A helical minibinder on a SpoIIAA-like protein

The surface that the binder covered on its target, a SpoIIAA-like protein from Boseongicola, was largely nonpolar, formed by helices and neighbouring loops with a few charged and polar groups among them. The binder had 68 residues in four helices. All structures and binding outcomes described here were computer predictions, not measurements.

Target sequence: MFTLDCDAGGFVRLNIGGKIDEAEMKAGLEEFLKIVQAADKTDFLYTIKDFEFPALQAIAVEFGYLPRLFASLPKIGKVAVVADQVWLRKAADIEGMLIPGLTIETFPPDAEDDAKAWLTGTA

Starting binder sequence: SISDEEFLEAFAELLENNPGFFFEFGRRVRELGISEDEILEIVEEALEENGEADKAEVFRELLRRLLQ

Computed backbone of the complex, before any changes:
């Protein structure tokens, strides 16, 4: 699953889970880019549950999007990552250290309210 | 489906088409003191939790190319 919803709190919820195939990867990344380009700055809440490692062909689809994704970084605001798996939170923390200008915070699965509070400016 | 070799070739094309970006990415990793072993451990943990441990060598090679 790779779907996006606009939240009433003014951020975009990005729902990630299960085993993402080629078609889902393409559709999700195209929708992400559409939403990011439509505003000056967009905050995201990533909710990741039961994520399964994707097939190599789905990952290879993402390779084709990376240049456009990196070009969009100035339009990406705060990114809160709520993930049930420890390795995902570790990976997101490293990503935030490696990409200048990217503001990421990670949260365990029972801390979604803390993630929303962080996104909406109480931090 | 895609073979391991085809996957690594797709990654090689990404690197070839974006050399300055990935050079700076590798430099940033070294500057921050993030070890290749730390990244490999996360990747191997992910693969093991998902029953994909047989792909560890593919991702070790991908990471080696990314961080050279």
């Amino acid at each position: 699953m790779f779907t996006l919803d606009c939240d009433a709190g003014g951020f975009v919820r990005l729902n990630i889970g299960g085993k993402i195939d080629e078609a889902e990867m393409k559709a999700g990344l195209e929708e992400f880019l559409k939403i990011v380009q439509a505003a000056d700055k967009t905050d995201f809440l990533y909710t990741i549950k039961d994520f399964e490692f994707p097939a190599l062909q789905a990952i290879a689809v993402e390779f084709g999007y990376l240049p456009r994704l990196f070009a969009s970084l100035p339009k990406i605001g705060k990114v809160a990552v709520v993930a049930d798996q420890v390795w995902l939170r570790k990976a997101a923390d490293i990503e935030g250290m490696l990409i200048p200008g990217l503001t990421i915070e990670t949260f365990p699965p029972d801390a979604e309210d803390d993630a929303k509070a962080w996104l909406t400016g109480t931090a | 489906s895609i073979s391991d070799e085809e996957f690594l070739e797709a990654f090689a094309e990404l690197l070839e088409n974006n050399p300055g970006f990935f050079f700076e990415f590798g430099r940033r990793v070294r500057e921050l003191g993030i070890s290749e072993d730390e990244i490999l451990e996360i990747v191997e943990e992910a693969l093991e939790e998902n029953g994909e441990a047989d792909k560890a060598e593919v991702f070790r090679e991908l990471l080696r190319r990314l961080l050279q």

Each step made one substitution in the working design, the best binder up to that point.

The first step changed N to S at position 50, in the binder's third helix. N50 had rested against target E52 and F53 and hydrogen-bonded to the F53 backbone. The variant was predicted to bind more tightly and became the working design. Serine kept the hydrogen bond and the F53 contact, while binder E49 gained a hydrogen bond to target Q85. A smaller polar group probably met the loop backbone with less crowding.

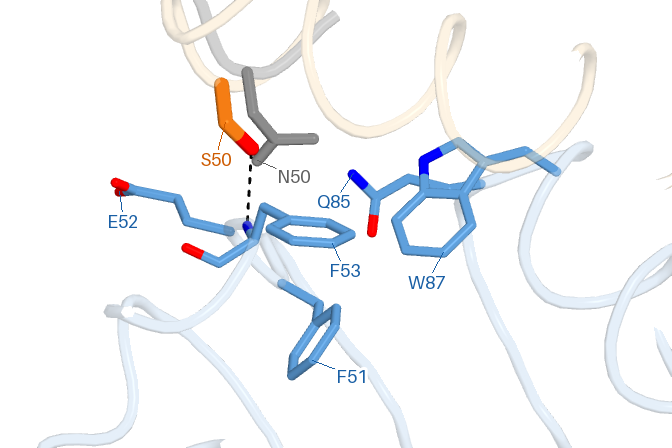
N to S at position 50 near target F51, E52, F53, Q85 and W87, with the old side chain gray, the new one orange and target residues blue. Throughout, dashed lines are the polar contacts of just the one model drawn; a bond that most other predictions lack is treated as absent in the text.

Next came L to R at position 62, in the fourth helix, where leucine had only grazed target F63. The computed verdict was greatly reduced binding, and L62 stayed. No reliable bound arrangement emerged, so contacts offered no explanation. Leucine may have supported the binder's own core, where a charge would be costly.

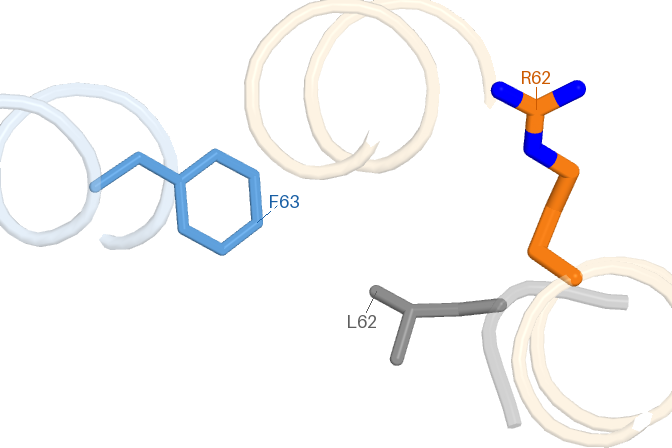
L to R at position 62 near target F63, with the variant laid onto the earlier design's pose.

A to G at position 46 removed a third-helix methyl group that had lain against target F53 and W87. Following this substitution, the complex showed much better predicted binding, and G46 joined S50 in the working design. Glycine made only faint contact with the two rings, and binder E49 lost a hydrogen bond to W87. Although glycine usually destabilizes a helix, here it probably let the helix settle closer to the target.

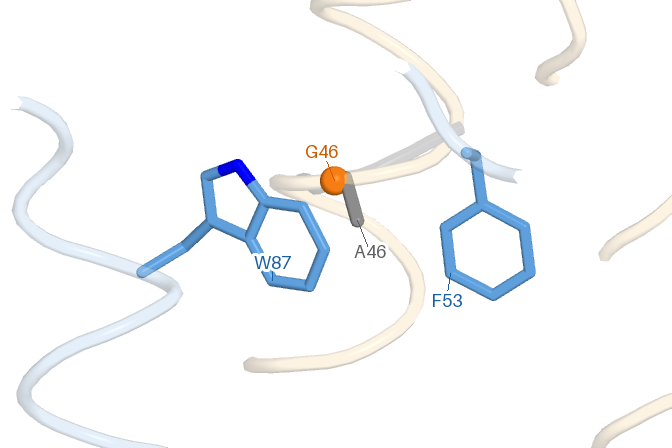
A to G at position 46 beside target F53 and W87.

I to L at position 2 altered the binder's N-terminal loop, where isoleucine had touched target L56 and Q57. The variant was expected to bind about as well as the working design, which kept I2. Leucine reached only Q57, and binder L14 lost contact with target P67, suggesting that neither lost contact was essential.

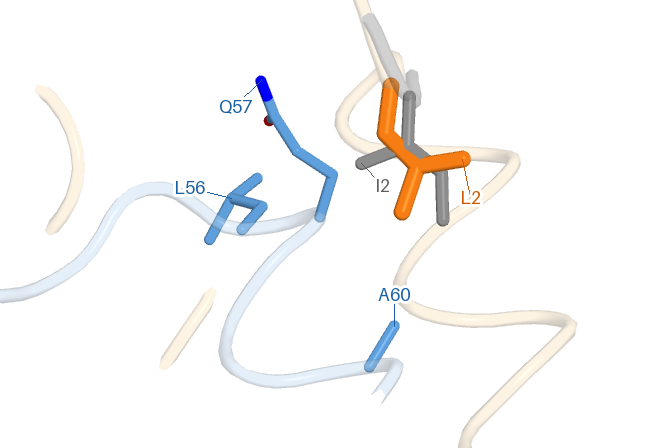
I to L at position 2 near target L56, Q57 and A60.

F to E at position 7 replaced a first-helix ring that had nestled against target L56, I59 and F63. The predicted advantage lay heavily with the working design. Glutamate touched L56 and Q57 but missed I59 and F63, and contacts shifted at binder I2, L14, F21 and K55. A carboxylate presumably could not stand in for a ring on this hydrophobic patch.

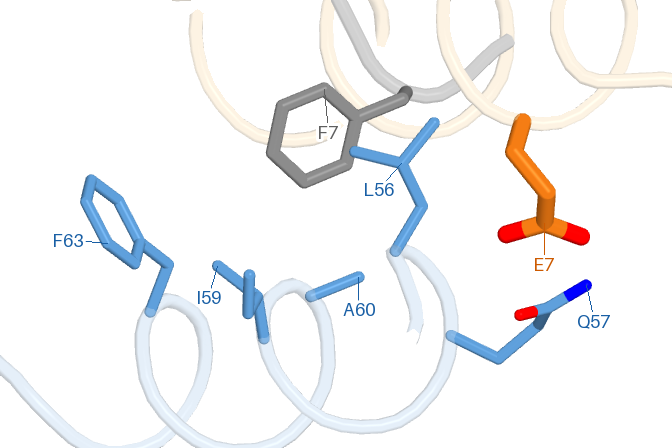
F to E at position 7 with target L56, Q57, I59, A60 and F63.

Another step, F to L at position 7, exchanged the same ring for an aliphatic side chain. The expected effect on affinity was detrimental, though less so than with glutamate, and F7 remained. Leucine preserved the contacts with target L56, I59 and F63 and added A60. Reaching the same residues was apparently not enough, and the broad, flat ring probably filled the space better.

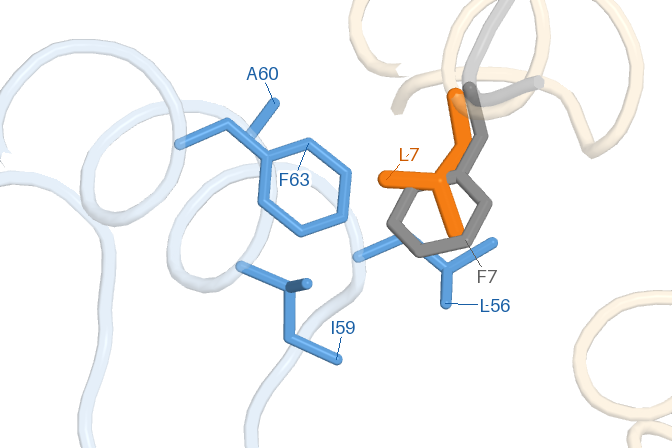
F to L at position 7 with target L56, I59, A60 and F63.

R to W at position 28 lay in the second helix. Arginine had hydrogen-bonded to the backbone of target M97 and leaned on L98 and P100. The variant was predicted to bind far more loosely and was dropped. Tryptophan still touched L98 and P100, but its hydrogen bond went to the L98 backbone, and binder I34 replaced L32 against M97. Arginine's flexible, charged tip may have suited the backbone at this helix end better than a rigid indole.

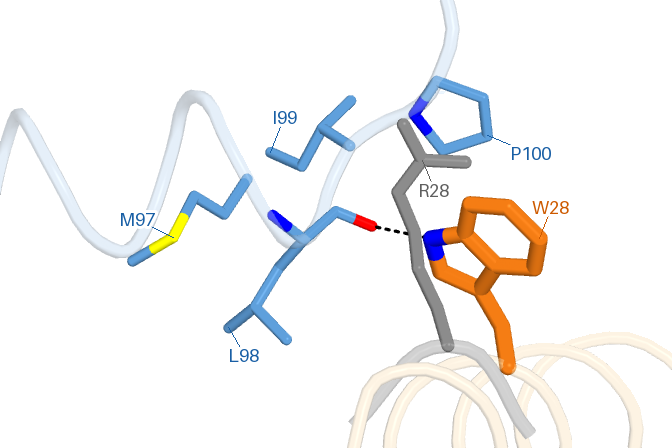
R to W at position 28 near target M97, L98, I99 and P100.

G to L at position 46 placed a branched side chain where glycine had skimmed target F53 and W87. The modelled verdict was sharply reduced binding, so G46 stayed. Leucine pressed on both rings, but binder I42 lost target W87, binder V43 lost F53, and binder E49 lost its bond to Q85, despite new contacts nearby. The order of glycine, alanine and leucine suggested that bulk here propped the helix away from the surface.

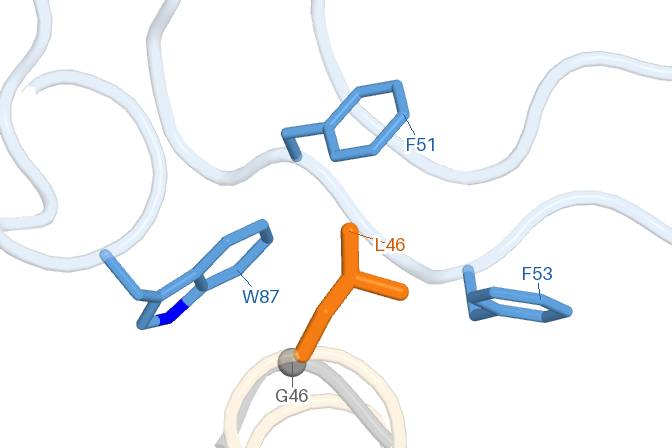
G to L at position 46 with target F51, F53 and W87.

L to P at position 62 again replaced the leucine at the fringe of target F63. Afterwards the complex showed impaired predicted binding, and proline was rejected. It had no consistent contact with the target. Binder V58 took over from K55 against target L56, and binder L14 left P67. Proline probably distorted the fourth helix, which, like the arginine result, pointed to a structural role for L62.

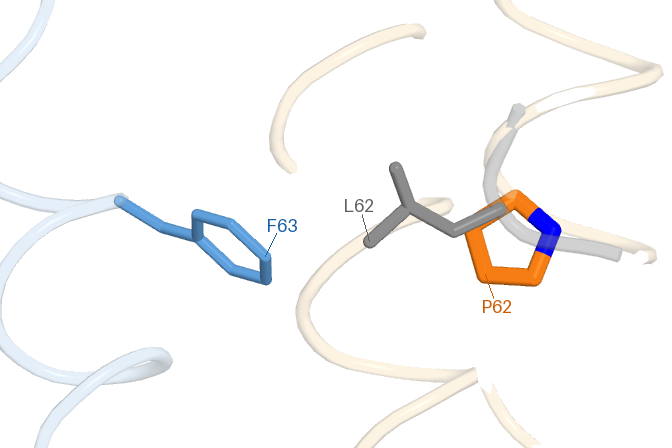
L to P at position 62 near target F63.

S to W at position 50 replaced the serine that touched target F53 and bonded to its backbone. This variant was predicted to bind less avidly than the working design, which kept S50. Tryptophan spread over target F51, E52, F53, P54 and W87 and hydrogen-bonded to Q85 and the F51 backbone. However, the F53 backbone bond disappeared, as did the salt bridge from binder E52 to target K19 and the V43 and E49 contacts with target F53 and Q85. Its bulk seemed to displace better interactions than it supplied.

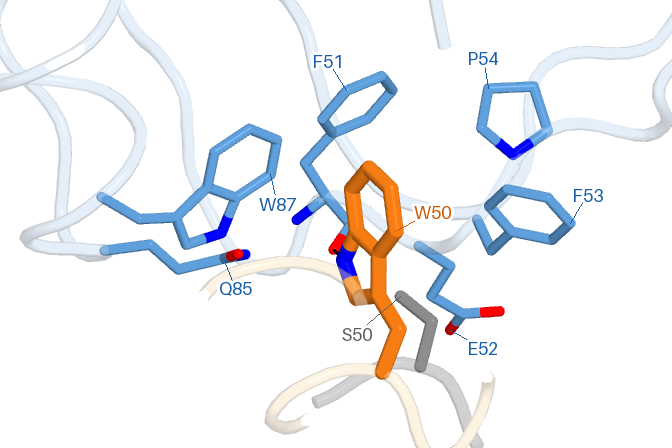
S to W at position 50 with target F51, E52, F53, P54, Q85 and W87.

E to D at position 49 shortened a third-helix side chain that had hydrogen-bonded to target Q85. The predicted comparison was a tie, leaving E49 in place. Aspartate merely brushed Q85 and W87, so the lost bond probably contributed little, as is common where water competes for polar groups.

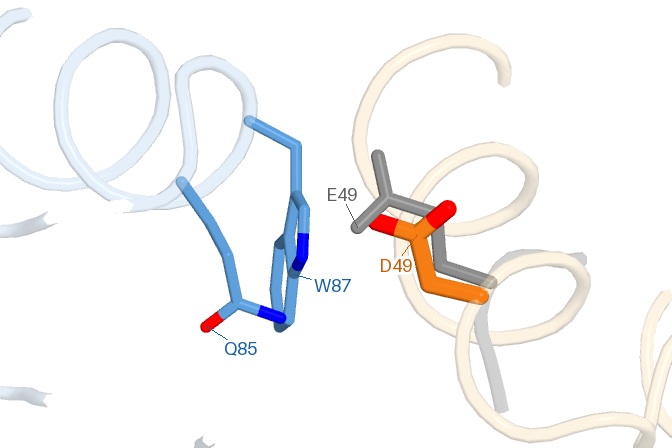
E to D at position 49 near target Q85 and W87.

F to Y at position 59 added a hydroxyl to a fourth-helix ring that had sat against target F53, L56 and I59. No effect on affinity was expected, and F59 was retained. Tyrosine held F53 and L56 but not I59. Binder E49 lost its bond to target Q85, while binder S50 and V58 reached target E52 and L56, respectively. These small changes may have offset one another.

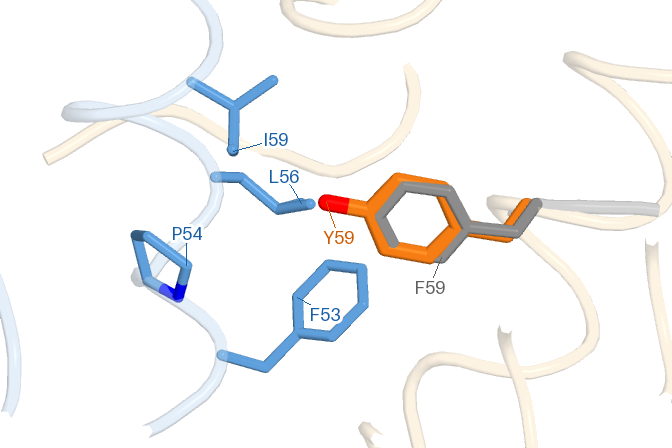
F to Y at position 59 with target F53, P54, L56 and I59.

F to R at position 7 put a positive charge in place of the ring lying on target L56, I59 and F63. The variant was predicted to be much looser than the working design and was discarded. Arginine touched only L56, and the first helix appeared to shift, bringing binder F11 onto target I59 and A60. With both charges faring badly, the patch seemed to require nonpolar cover.

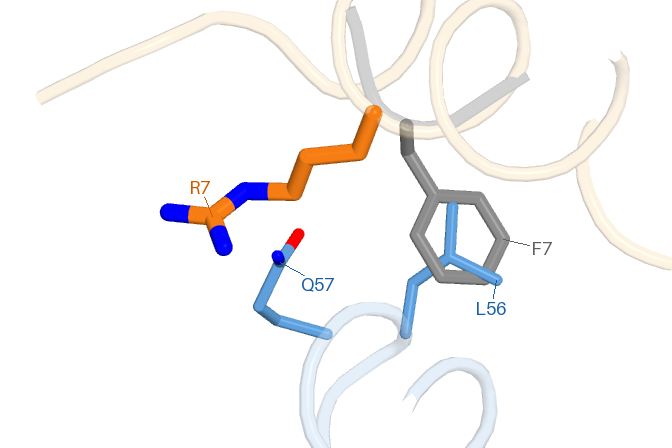
F to R at position 7 near target L56 and Q57, with the old binder laid onto the new pose.

E to M at position 49 removed the carboxylate that bonded to target Q85. The computed verdict was unchanged binding, and E49 stayed. Methionine simply rested on Q85, and binder S50 gained contact with target E52. The charge, too, appeared dispensable.

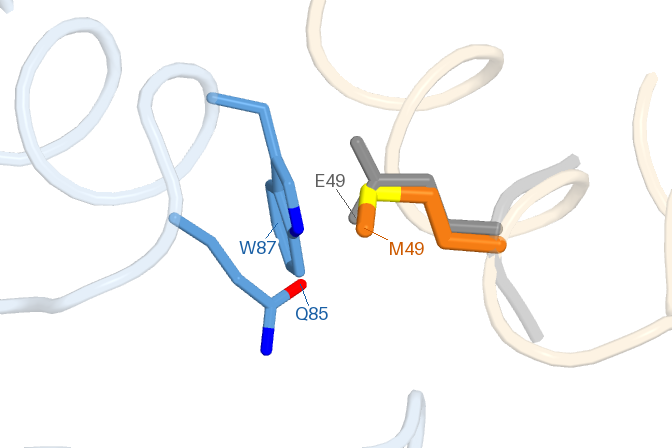
E to M at position 49 near target Q85 and W87.

A to S at position 10 added a hydroxyl in the first helix, where alanine had made marginal contact with target F63. Following the substitution, predicted binding was much the same, and A10 was kept. Serine lay just within reach of target A60 and F63, probably too lightly engaged for its polarity to matter.

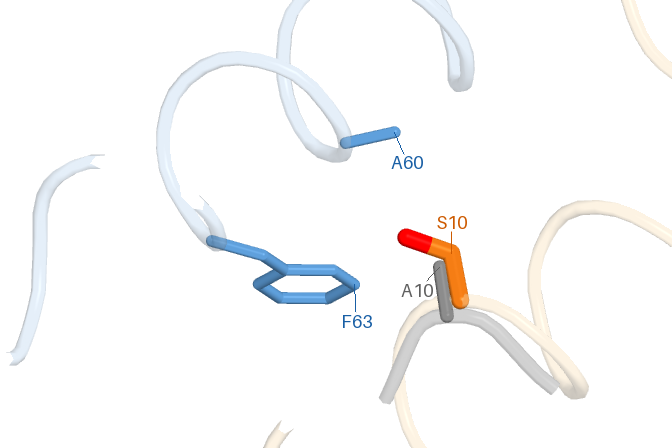
A to S at position 10 near target A60 and F63.

L to F at position 32 enlarged a second-helix residue that had touched target M97. The variant was expected to bind about as well as the working design and was not adopted. Phenylalanine also lay on M97, joined by binder I34. Either hydrophobic shape appeared adequate here.

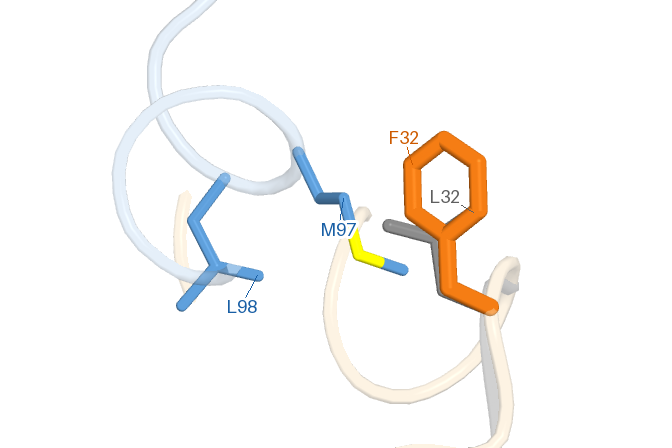
L to F at position 32 near target M97 and L98.

S to K at position 50 put a long, charged side chain in place of the serine bonded to the backbone of target F53. The prediction strongly favored the working design, so S50 remained. Lysine lost both the bond and the F53 contact and lay against target K19, although binder E49 gained a hydrogen bond to W87. Repulsion between the lysines probably compounded the loss of serine's close fit.

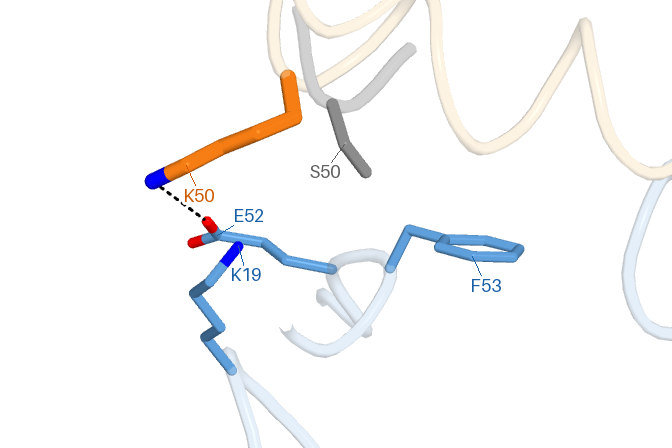
S to K at position 50 with target K19, E52 and F53.

E to T at position 49 offered target Q85 a short, neutral partner in place of glutamate. The expected effect on affinity was negligible, and E49 was retained. Threonine also hydrogen-bonded to Q85, and binder S50 touched target E52. Since variants with and without the Q85 bond fared alike, the position seemed broadly tolerant.

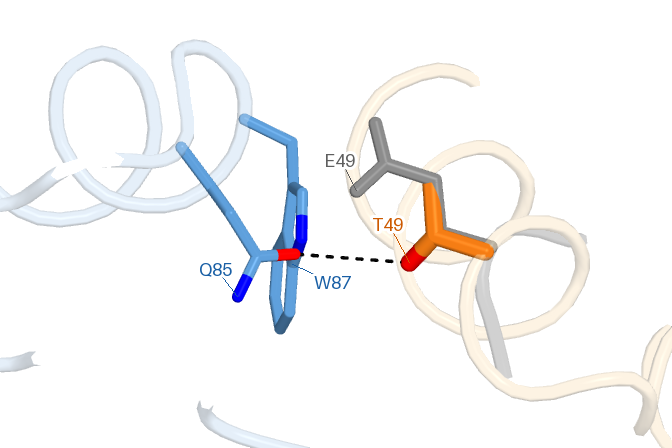
E to T at position 49 near target Q85 and W87.

F to M at position 21 replaced a second-helix ring that had contacted target F70. The variant was predicted to bind more tightly and became the working design. Methionine kept F70 and also reached target L66 and P67. Its flexible chain probably followed this uneven nonpolar surface more closely than the ring had.

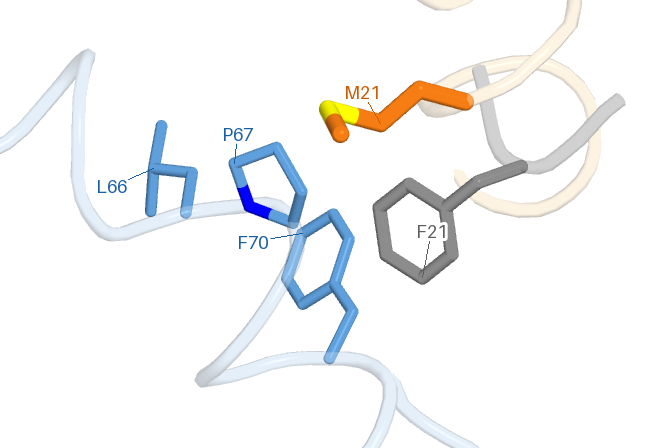
F to M at position 21 with target L66, P67 and F70.

That design was the best overall, carrying M21, G46 and S50. Its interface was modelled with confidence, and its predicted binding was far better than that of the starting binder.

Final binder sequence: SISDEEFLEAFAELLENNPGMFFEFGRRVRELGISEDEILEIVEEGLEESGEADKAEVFRELLRRLLQ

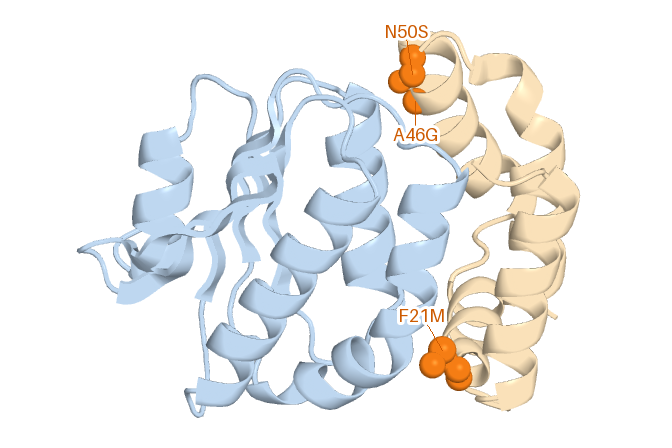
The whole final complex, with the target pale blue, the binder pale orange and the side chains that differ from the start as orange spheres.

The predictions favored nonpolar cover along the target helix from L56 to F70, with phenylalanine at binder position 7, an aromatic ring at 59 and a flexible methionine at 21. Beside target F53 and W87 they favored close approach, with glycine at binder position 46 and a small hydrogen-bonding serine at 50. Arginine at 28 suited the backbone of target M97, and leucine at 62 was preferred despite its slight contact. Binder F11, L14, F25 and I42, and the salt bridges from binder E45 and E52 to target K90 and K19, also formed part of the modelled interface but were never varied. Binder positions 2, 10, 32 and 49 tolerated the alternatives tried. The predictions argued against charge at 7, arginine or proline at 62, tryptophan at 28, a positive charge next to target K19, and bulk at 46 or 50, even when it added contacts.